Target, a carboxymuconolactone decarboxylase family protein from Tetrahymena thermophila: MTEQKQKQVFEKIEKHFGFLPNLFKNFDGFPVGAEAFATFASLIIEHTPENKLPLLQPEIEYLGVKTSEENQCKYCQTHHQTALQQLLKDASNTIPENKRAALDNLAHIIAKEPHKAGNDVLKNKFKEAGYTDAQFKHAVMVVNVFCVSNRWNLANSTGIEENFNLIYKLG

Starting minibinder, 73 residues: SGTLKENVAFIEELAKDPEFKDFFLRQIRGGKLDDEEFLYRKYSPETSERAIEIIEKMIRFFNMPSNLSFLFQ

Backbone model:
């Protein structure tokens, strides 16, 4: 990978988010990995006019929080919890308790015990909360995306960025 | 523009003033910067513009998990 390609990728990320997240800094020397991860993640977790997804955005971020708890990734949990709290300022984004229970169970099974998911056991339990087959398939893929980022951040010991400490200190 | 550490230090210094601290936390928690006039009434244009830039960057940063598609445009 050329130094110039890495610079271009990191500059786009930094410009978009204001600062370069530590998750992406850890791709130093491997910028094609950053592009690959961001491509996979954006297709599965991001609503756009061209890519409307079966689950709602609050459900996606909720799965991010729960998957990161299961895998014990504090960096990931911090980022997903922050994004979820922003969404929950709109009361229409509240997730009913029965659906939260279904999301909890799905995140646990897919993250920690995927061998127990088969023969429609997980799918049927998830659909009992009112979810469709498409929403089940999407939920599984969302947990898988977040397992990838969890494992990346754990393998690199990704530290939480200083501006999170600022908010905590001032709050 | 500065490094993340420099920008955090800048905000911490301003936040010694309780009015700025309350303003800053409201903008961050609200997810948007919607009262720039507070800054211009209280600080020089240079300080106000720098504070605006930093707050907008922090708002974008705290929503990072939800918006990656820009990389492929």
């Amino acid at each position: 990978m050329t130094e110039q390609k890495q610079k271009q990728v990191f500059e786009k990320i930094e410009k978009h988010f204001g600062f370069l997240p530590n998750l992406f800094k850890n791709f130093d020397g491997f910028p094609v990995g950053a592009e690959a991860f961001a491509t996979f993640a954006s297709l599965i977790i991001e609503h756009t006019p061209e890519n409307k997804l079966p689950l709602l955005q609050p459900e996606i971020e909720y799965l991010g929080v729960k998957t990161s708890e299961e895998n014990q990734c504090k960096y990931c949990q911090t980022h997903h919890q922050t994004a979820l709290q922003q969404l929950l300022k709109d009361a229409s984004n509240t997730i009913p308790e029965n659906k939260r229970a279904a999301l909890d169970n799905l995140a646990h099974i897919i993250a920690k015990e995927p061998h127990k998911a088969g023969n429609d056991v997980l799918k049927n339990k998830f659909k009992e909360a009112g979810y469709t087959d498409a929403q089940f398939k999407h939920a599984v893929m969302v947990v898988n995306v977040f397992c990838v980022s969890n494992r990346w951040n754990l393998a690199n010991s990704t530290g939480i960025e200083e501006n999170f400490n600022l908010i905590y200190k001032l709050g | 523009s500065g490094t993340l550490k420099e920008n955090v230090a800048f905000i911490e210094e301003l936040a010694k003033d309780p009015e700025f601290k309350d303003f800053f936390l409201r903008q961050i928690r609200g997810g948007k910067l919607d009262d720039e006039e507070f800054l211009y009434r209280k600080y020089s244009p240079e300080t106000s513009e720098r504070a605006i830039e930093i707050i907008e960057k922090m708002i974008r940063f705290f929503n990072m998990p939800s918006n990656l598609s820009f990389l492929f445009q």

The site is largely helical. Binder helices 1 and 2 lie against target L166, I167 and L170, while helix 4 meets target F17, F19, H79 and F164. The following loop and helix 5 continue across the surface, forming hydrogen bonds to target H16, E46 and E61. All structures here are predicted, and every binding outcome is computed from them rather than measured. Mutations are always in the binder, and each step is compared with the baseline, the best design so far.

## Step 1: Helices 4 and 5

M58W + F72N is predicted to bind much more tightly than the starting design. Methionine 58 rests on target L166, whereas tryptophan spreads its ring over target F19 and N163. At position 72, packing against target A38 and T39 gives way to a hydrogen bond with target S42, whose hydroxyl suits an amide partner. Either mutation could account for the gain, and both enter the baseline.

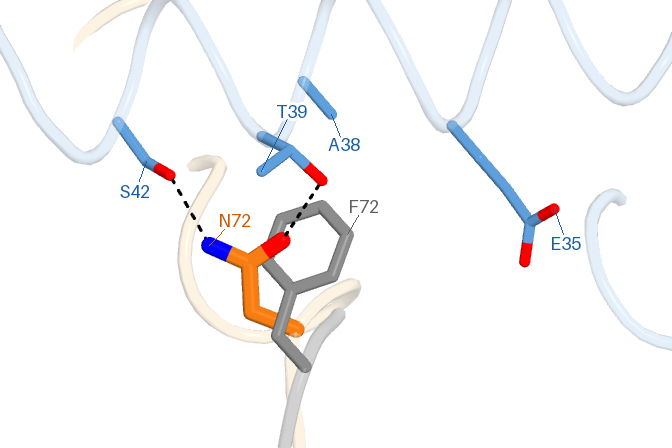
F72N near target A38, T39 and S42, with the old side chain gray, the new one orange and target residues blue. Here and below, any dashes link polar atoms that lie close in one sampled model; the text follows the consensus of the predictions, so the two can differ.

## Step 2: Four positions along the interface

The calculation strongly disfavors I28Y + W58Q + S66H + S69K. No reliable pose emerges, so the new contacts are unknown. The mutations replace an isoleucine lying on target I167, the tryptophan over target F19, a small loop serine and a serine bonded to target E46. The damage cannot be assigned to any one of them.

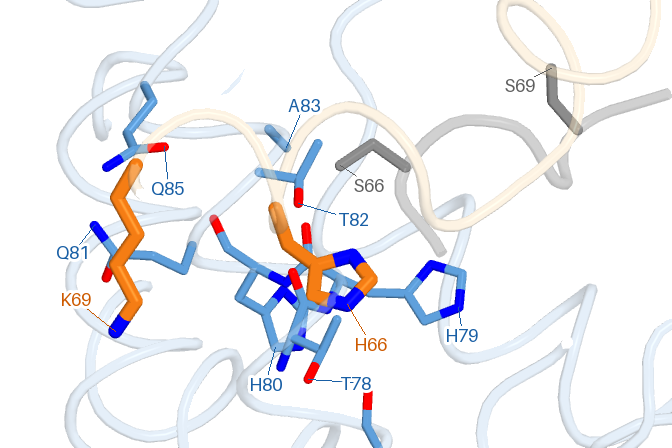
S66H and S69K, laid onto the earlier design's pose, near target Y75, H79, H80 and T82.

## Step 3: Leucine 68

L68V is expected to be a much weaker binder. Leucine packs against target F24 and A38 while its backbone bonds to target E46. Valine loses these interactions and only grazes target H16, E46 and T48, and binder R60 lets go of target H16 and F17. A shorter side chain, branched next to the backbone, probably cannot fill the same space.

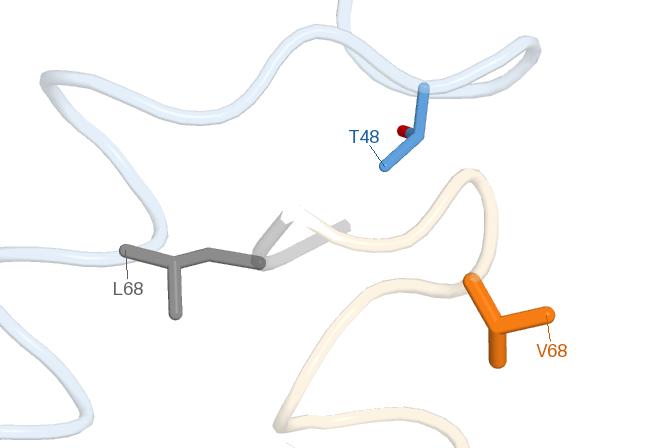
L68V near target T48, with the old binder laid onto the new pose.

## Step 4: The ring at position 58

W58F is predicted to bind more weakly. Phenylalanine touches the same target residues, F19 and N163, and binder F24 even regains contact with target L166. The contacts alone do not explain the decline, though tryptophan's broader ring may cover this patch more fully.

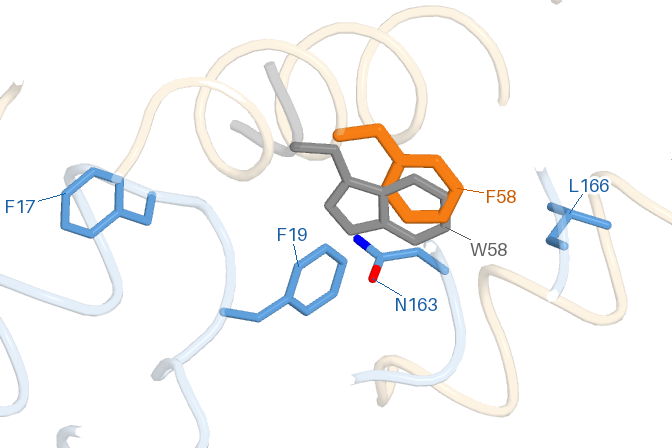
W58F among target F17, F19, N163 and L166.

## Step 5: Aspartate 22

D22E is favored by the calculation and joins the baseline. Neither side chain makes lasting contact with the target. The differences appear in the binder's loop, where P65 now touches target E61, S66 bonds to target Q57 and N67 meets target F17. Glutamate generally suits a helix better than aspartate, so an indirect effect through helix 2 is plausible but unproven.

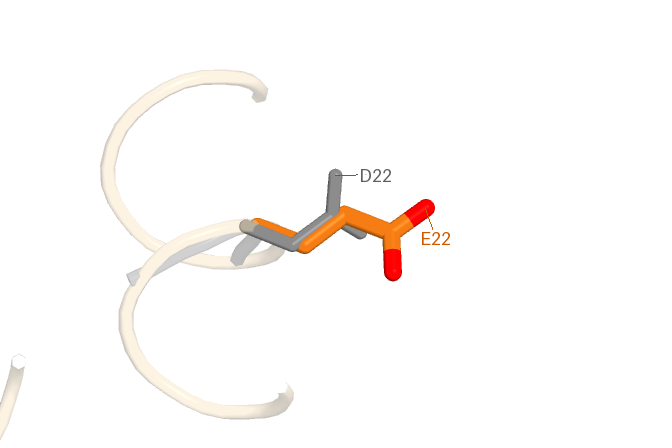
D22E, with no target residue close enough to be drawn.

## Step 6: Helices 1 and 4

A15W + W58N is strongly disfavored by the calculation, which finds no dependable pose. In the baseline, the small A15 sits against target L170, and W58 covers target F19, N163 and L166. Tryptophan may crowd the first site, and asparagine may leave the second uncovered, but the two effects are not separated.

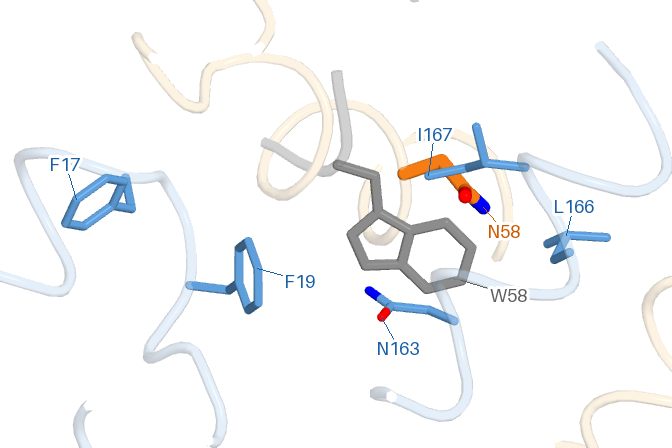
W58N beside target F17, F19, N163, L166 and I167.

## Step 7: Helix 4 and the loop

Much weaker binding is predicted for K57E + M64I. Glutamate 57 keeps the lysine's contact with target G18 but loses target F17. Methionine 64 reaches among target F17, P21 and H79, whereas isoleucine touches only target H16. A flexible, unbranched chain may fit this recess better, although the charge reversal at 57 could also contribute.

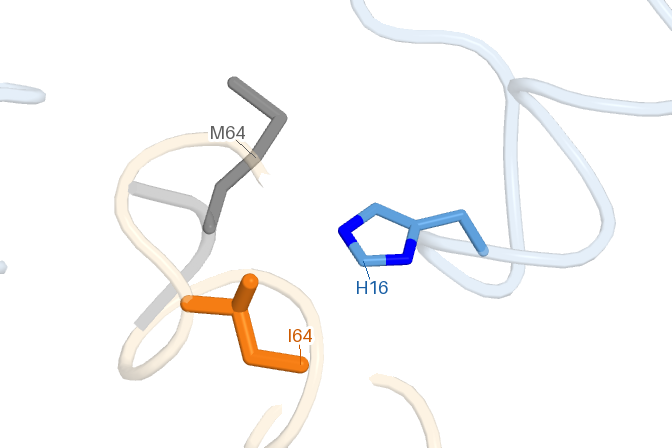
M64I near target H16, with the old binder laid onto the new pose.

## Step 8: Four scattered positions

G2F + E37D + P65F + S69K is expected to be a stronger binder, and all four mutations are carried forward. Positions 2 and 37 have little or no target contact before or after. Proline 65 touches target E61 and H80, while phenylalanine settles among target L23, F37, C76, H79, H80 and S149, a largely nonpolar and aromatic pocket suited to a ring. Lysine 69 gives up serine's side-chain bond to target E46, keeps the backbone bond and leans on target T48.

Filling the pocket is the likeliest source of the gain, though P65F is not tested alone. The result also shows that S69K, part of step 2, can be accommodated.

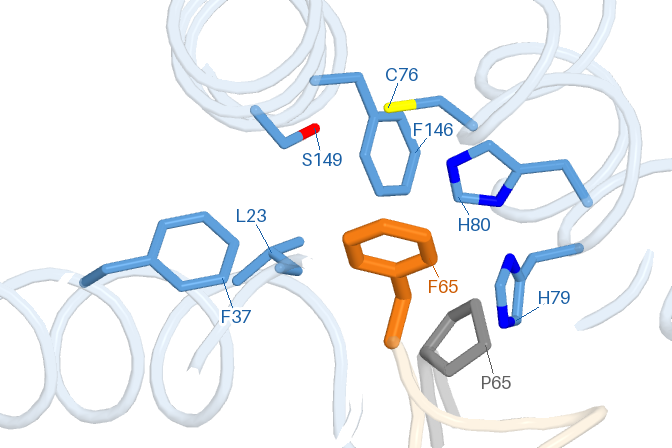
P65F among target L23, F37, C76, H79, H80, F146 and S149.

## Step 9: Helices 2 and 5

R29H + F70L is predicted to bind far more weakly. Position 29 merely brushes the target in either form. Phenylalanine 70 lies against target K12, I13, H16 and F17, but leucine turns up elsewhere, at target V65, and binder L71 loses target V9. This suggests that the flat ring helps hold helix 5 in place, though R29H may share responsibility.

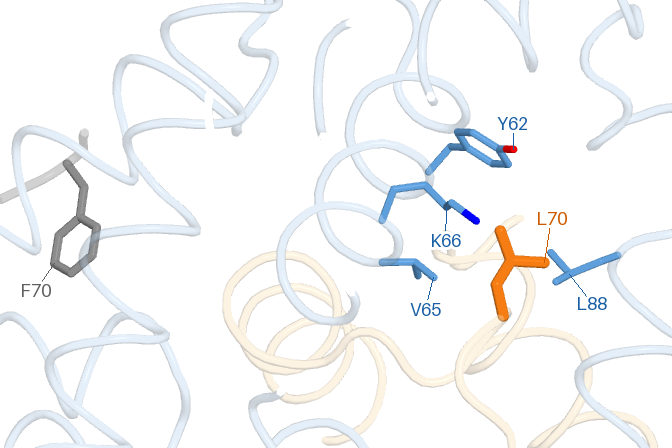
F70L near target Y62, V65, K66 and L88, with the old binder laid onto the new pose.

## Step 10: Asparagine 67

The calculation heavily disfavors N67H. Asparagine bonds to target H16 and, through its backbone, to target E46. Histidine makes neither bond and lies against target C76 in a shifted pose, in which binder F61 loses target H79 and N163. The compact amide appears to set a local geometry that the bulkier ring cannot reproduce.

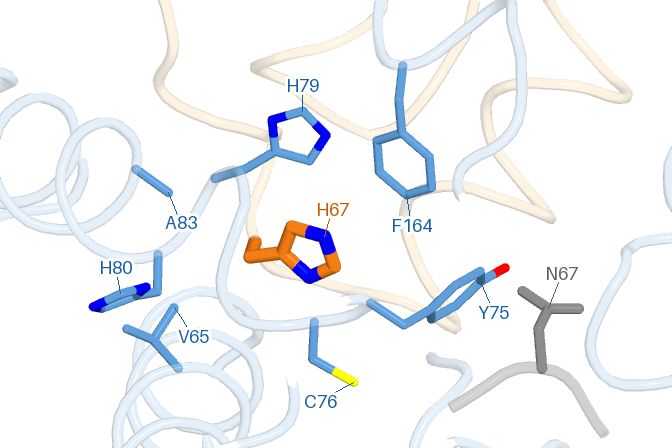
N67H near target Y75, C76, H79 and H80, with the old binder laid onto the new pose.

## Step 11: Helix 2 and the loop

F24Y + S66H is expected to be a far weaker binder. Tyrosine 24 retains target L170 but loses target I167. Serine 66 bonds to target Q57 and E61, while histidine moves against target Y75 and F164, bonding to the backbone of Y75 as the pose shifts. S66H also appears in step 2, which hints that this polar spot needs a small side chain, but neither step isolates it.

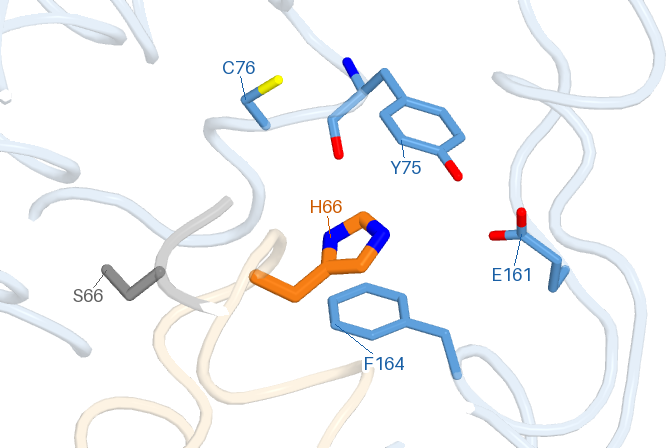
S66H near target Y75, C76, E161 and F164, with the old binder laid onto the new pose.

## Step 12: Leucine 25

L25W is strongly disfavored by the calculation. Leucine rests on target L170, and with tryptophan in its place the complex cannot be modelled with confidence. The large ring probably has too little room, either against the target or within the binder.

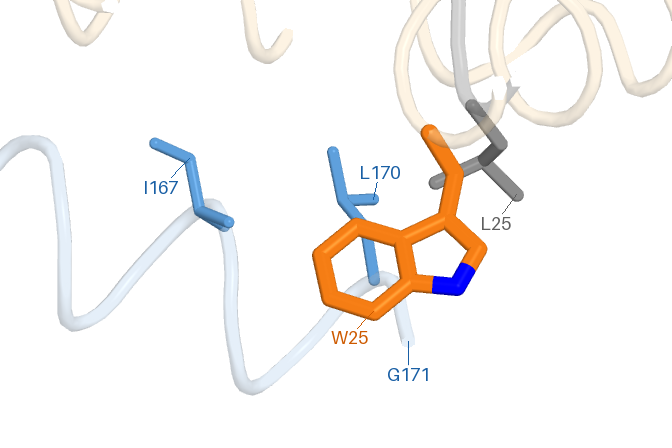
L25W beside target I167, L170 and G171.

## Step 13: Two pairs of positions

For E12K + K21L + N67L + L68K, the prediction is much weaker binding. Lysine 12 forfeits the salt bridge to target K169, and leucine 21 loses a bond to the backbone of target L170. Leucine 67 abandons its bonds to target H16 and E46 and occupies target F24 and A38, where L68 sat. Lysine 68 moves toward target S42 and T48, and binder F65 partly leaves its pocket. The nonpolar patch seems to recruit whichever leucine is available, at the expense of the loop's fit, though any of the four mutations may matter.

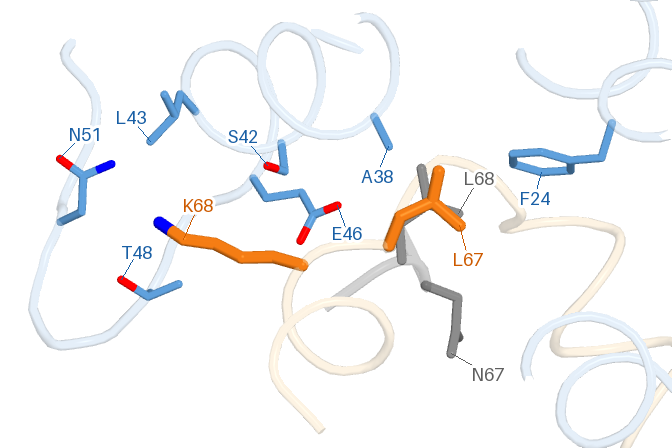
L68K and N67L near target F24, A38, S42, E46 and T48, with the old binder laid onto the new pose.

## Step 14: Lysine 57

K57N is predicted to bind about as tightly as the baseline, which keeps its lysine. Asparagine preserves the packing on target F17 and G18 but drops the hydrogen bond to the backbone of target K15. That bond, and the positive charge, therefore seem to add little.

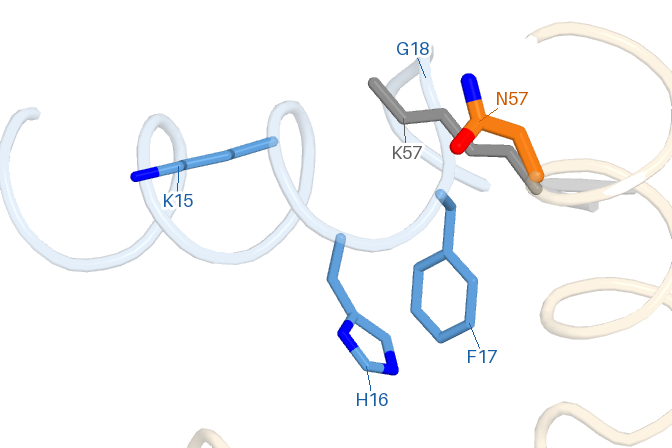
K57N beside target K15, H16, F17 and G18.

## Step 15: Helices 2, 4 and 5

I28Y + R29M + F61Y + L68I is expected to be a much weaker binder. Tyrosine 28 stays on target I167 but loses the backbone bond to target Q86, and position 29 remains peripheral. Tyrosine 61 keeps much of phenylalanine's packing and bonds to target Y75, yet loses target E161 and N163. In the shifted pose, isoleucine 68 leaves target F24, F37 and A38 for target L87. This echoes L68V and suggests that branching near the backbone fits poorly there, although no single mutation can be blamed.

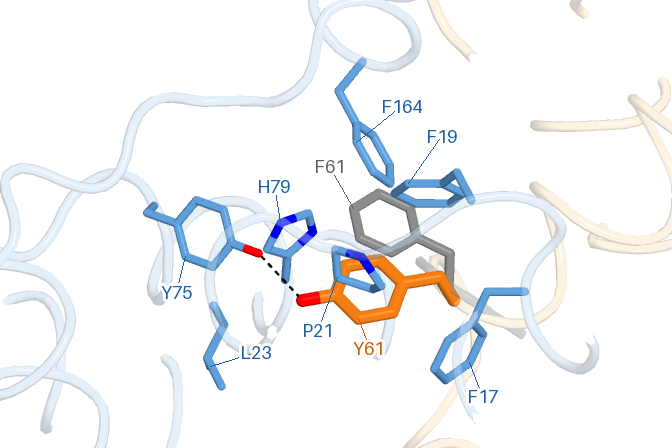
F61Y among target F17, F19, P21, L23, Y75, H79 and F164.

## The resulting design

The best design comes from step 8 and carries G2F + D22E + E37D + M58W + P65F + S69K + F72N. It has a confidently modelled interface and is predicted to bind far more tightly than the starting design.

Final sequence: SFTLKENVAFIEELAKDPEFKEFFLRQIRGGKLDDEDFLYRKYSPETSERAIEIIEKWIRFFNMFSNLKFLNQ

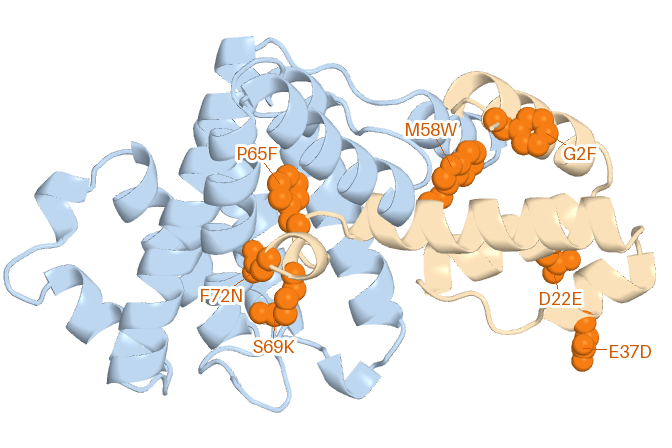
The whole final complex, with the target pale blue, the binder pale orange and side chains that differ from the start shown as orange spheres.

The predictions favor a binder whose helix 4, loop and helix 5 fit nonpolar side chains closely into the target. Single mutations support tryptophan over phenylalanine at binder position 58, leucine at 68 for target F24 and A38, and asparagine at 67 for target H16. Combined mutations suggest keeping phenylalanine at binder positions 61, 65 and 70, with flexible methionine at 64. Small polar residues appear to suit position 66, facing target Q57 and E61, and position 72, facing target T39 and S42.

Along target L166, I167 and L170, the calculations favor retaining binder A15, F24, L25 and I28, with E12 opposite target K169. Glutamate is preferred to aspartate at binder position 22, away from the interface, and position 57 accepts lysine or asparagine. The changes to avoid are tryptophan at 25, histidine at 67 and valine at 68, and, less certainly, histidine at 66, tyrosine at 28, isoleucine at 64 or 68, and polar amides at 58.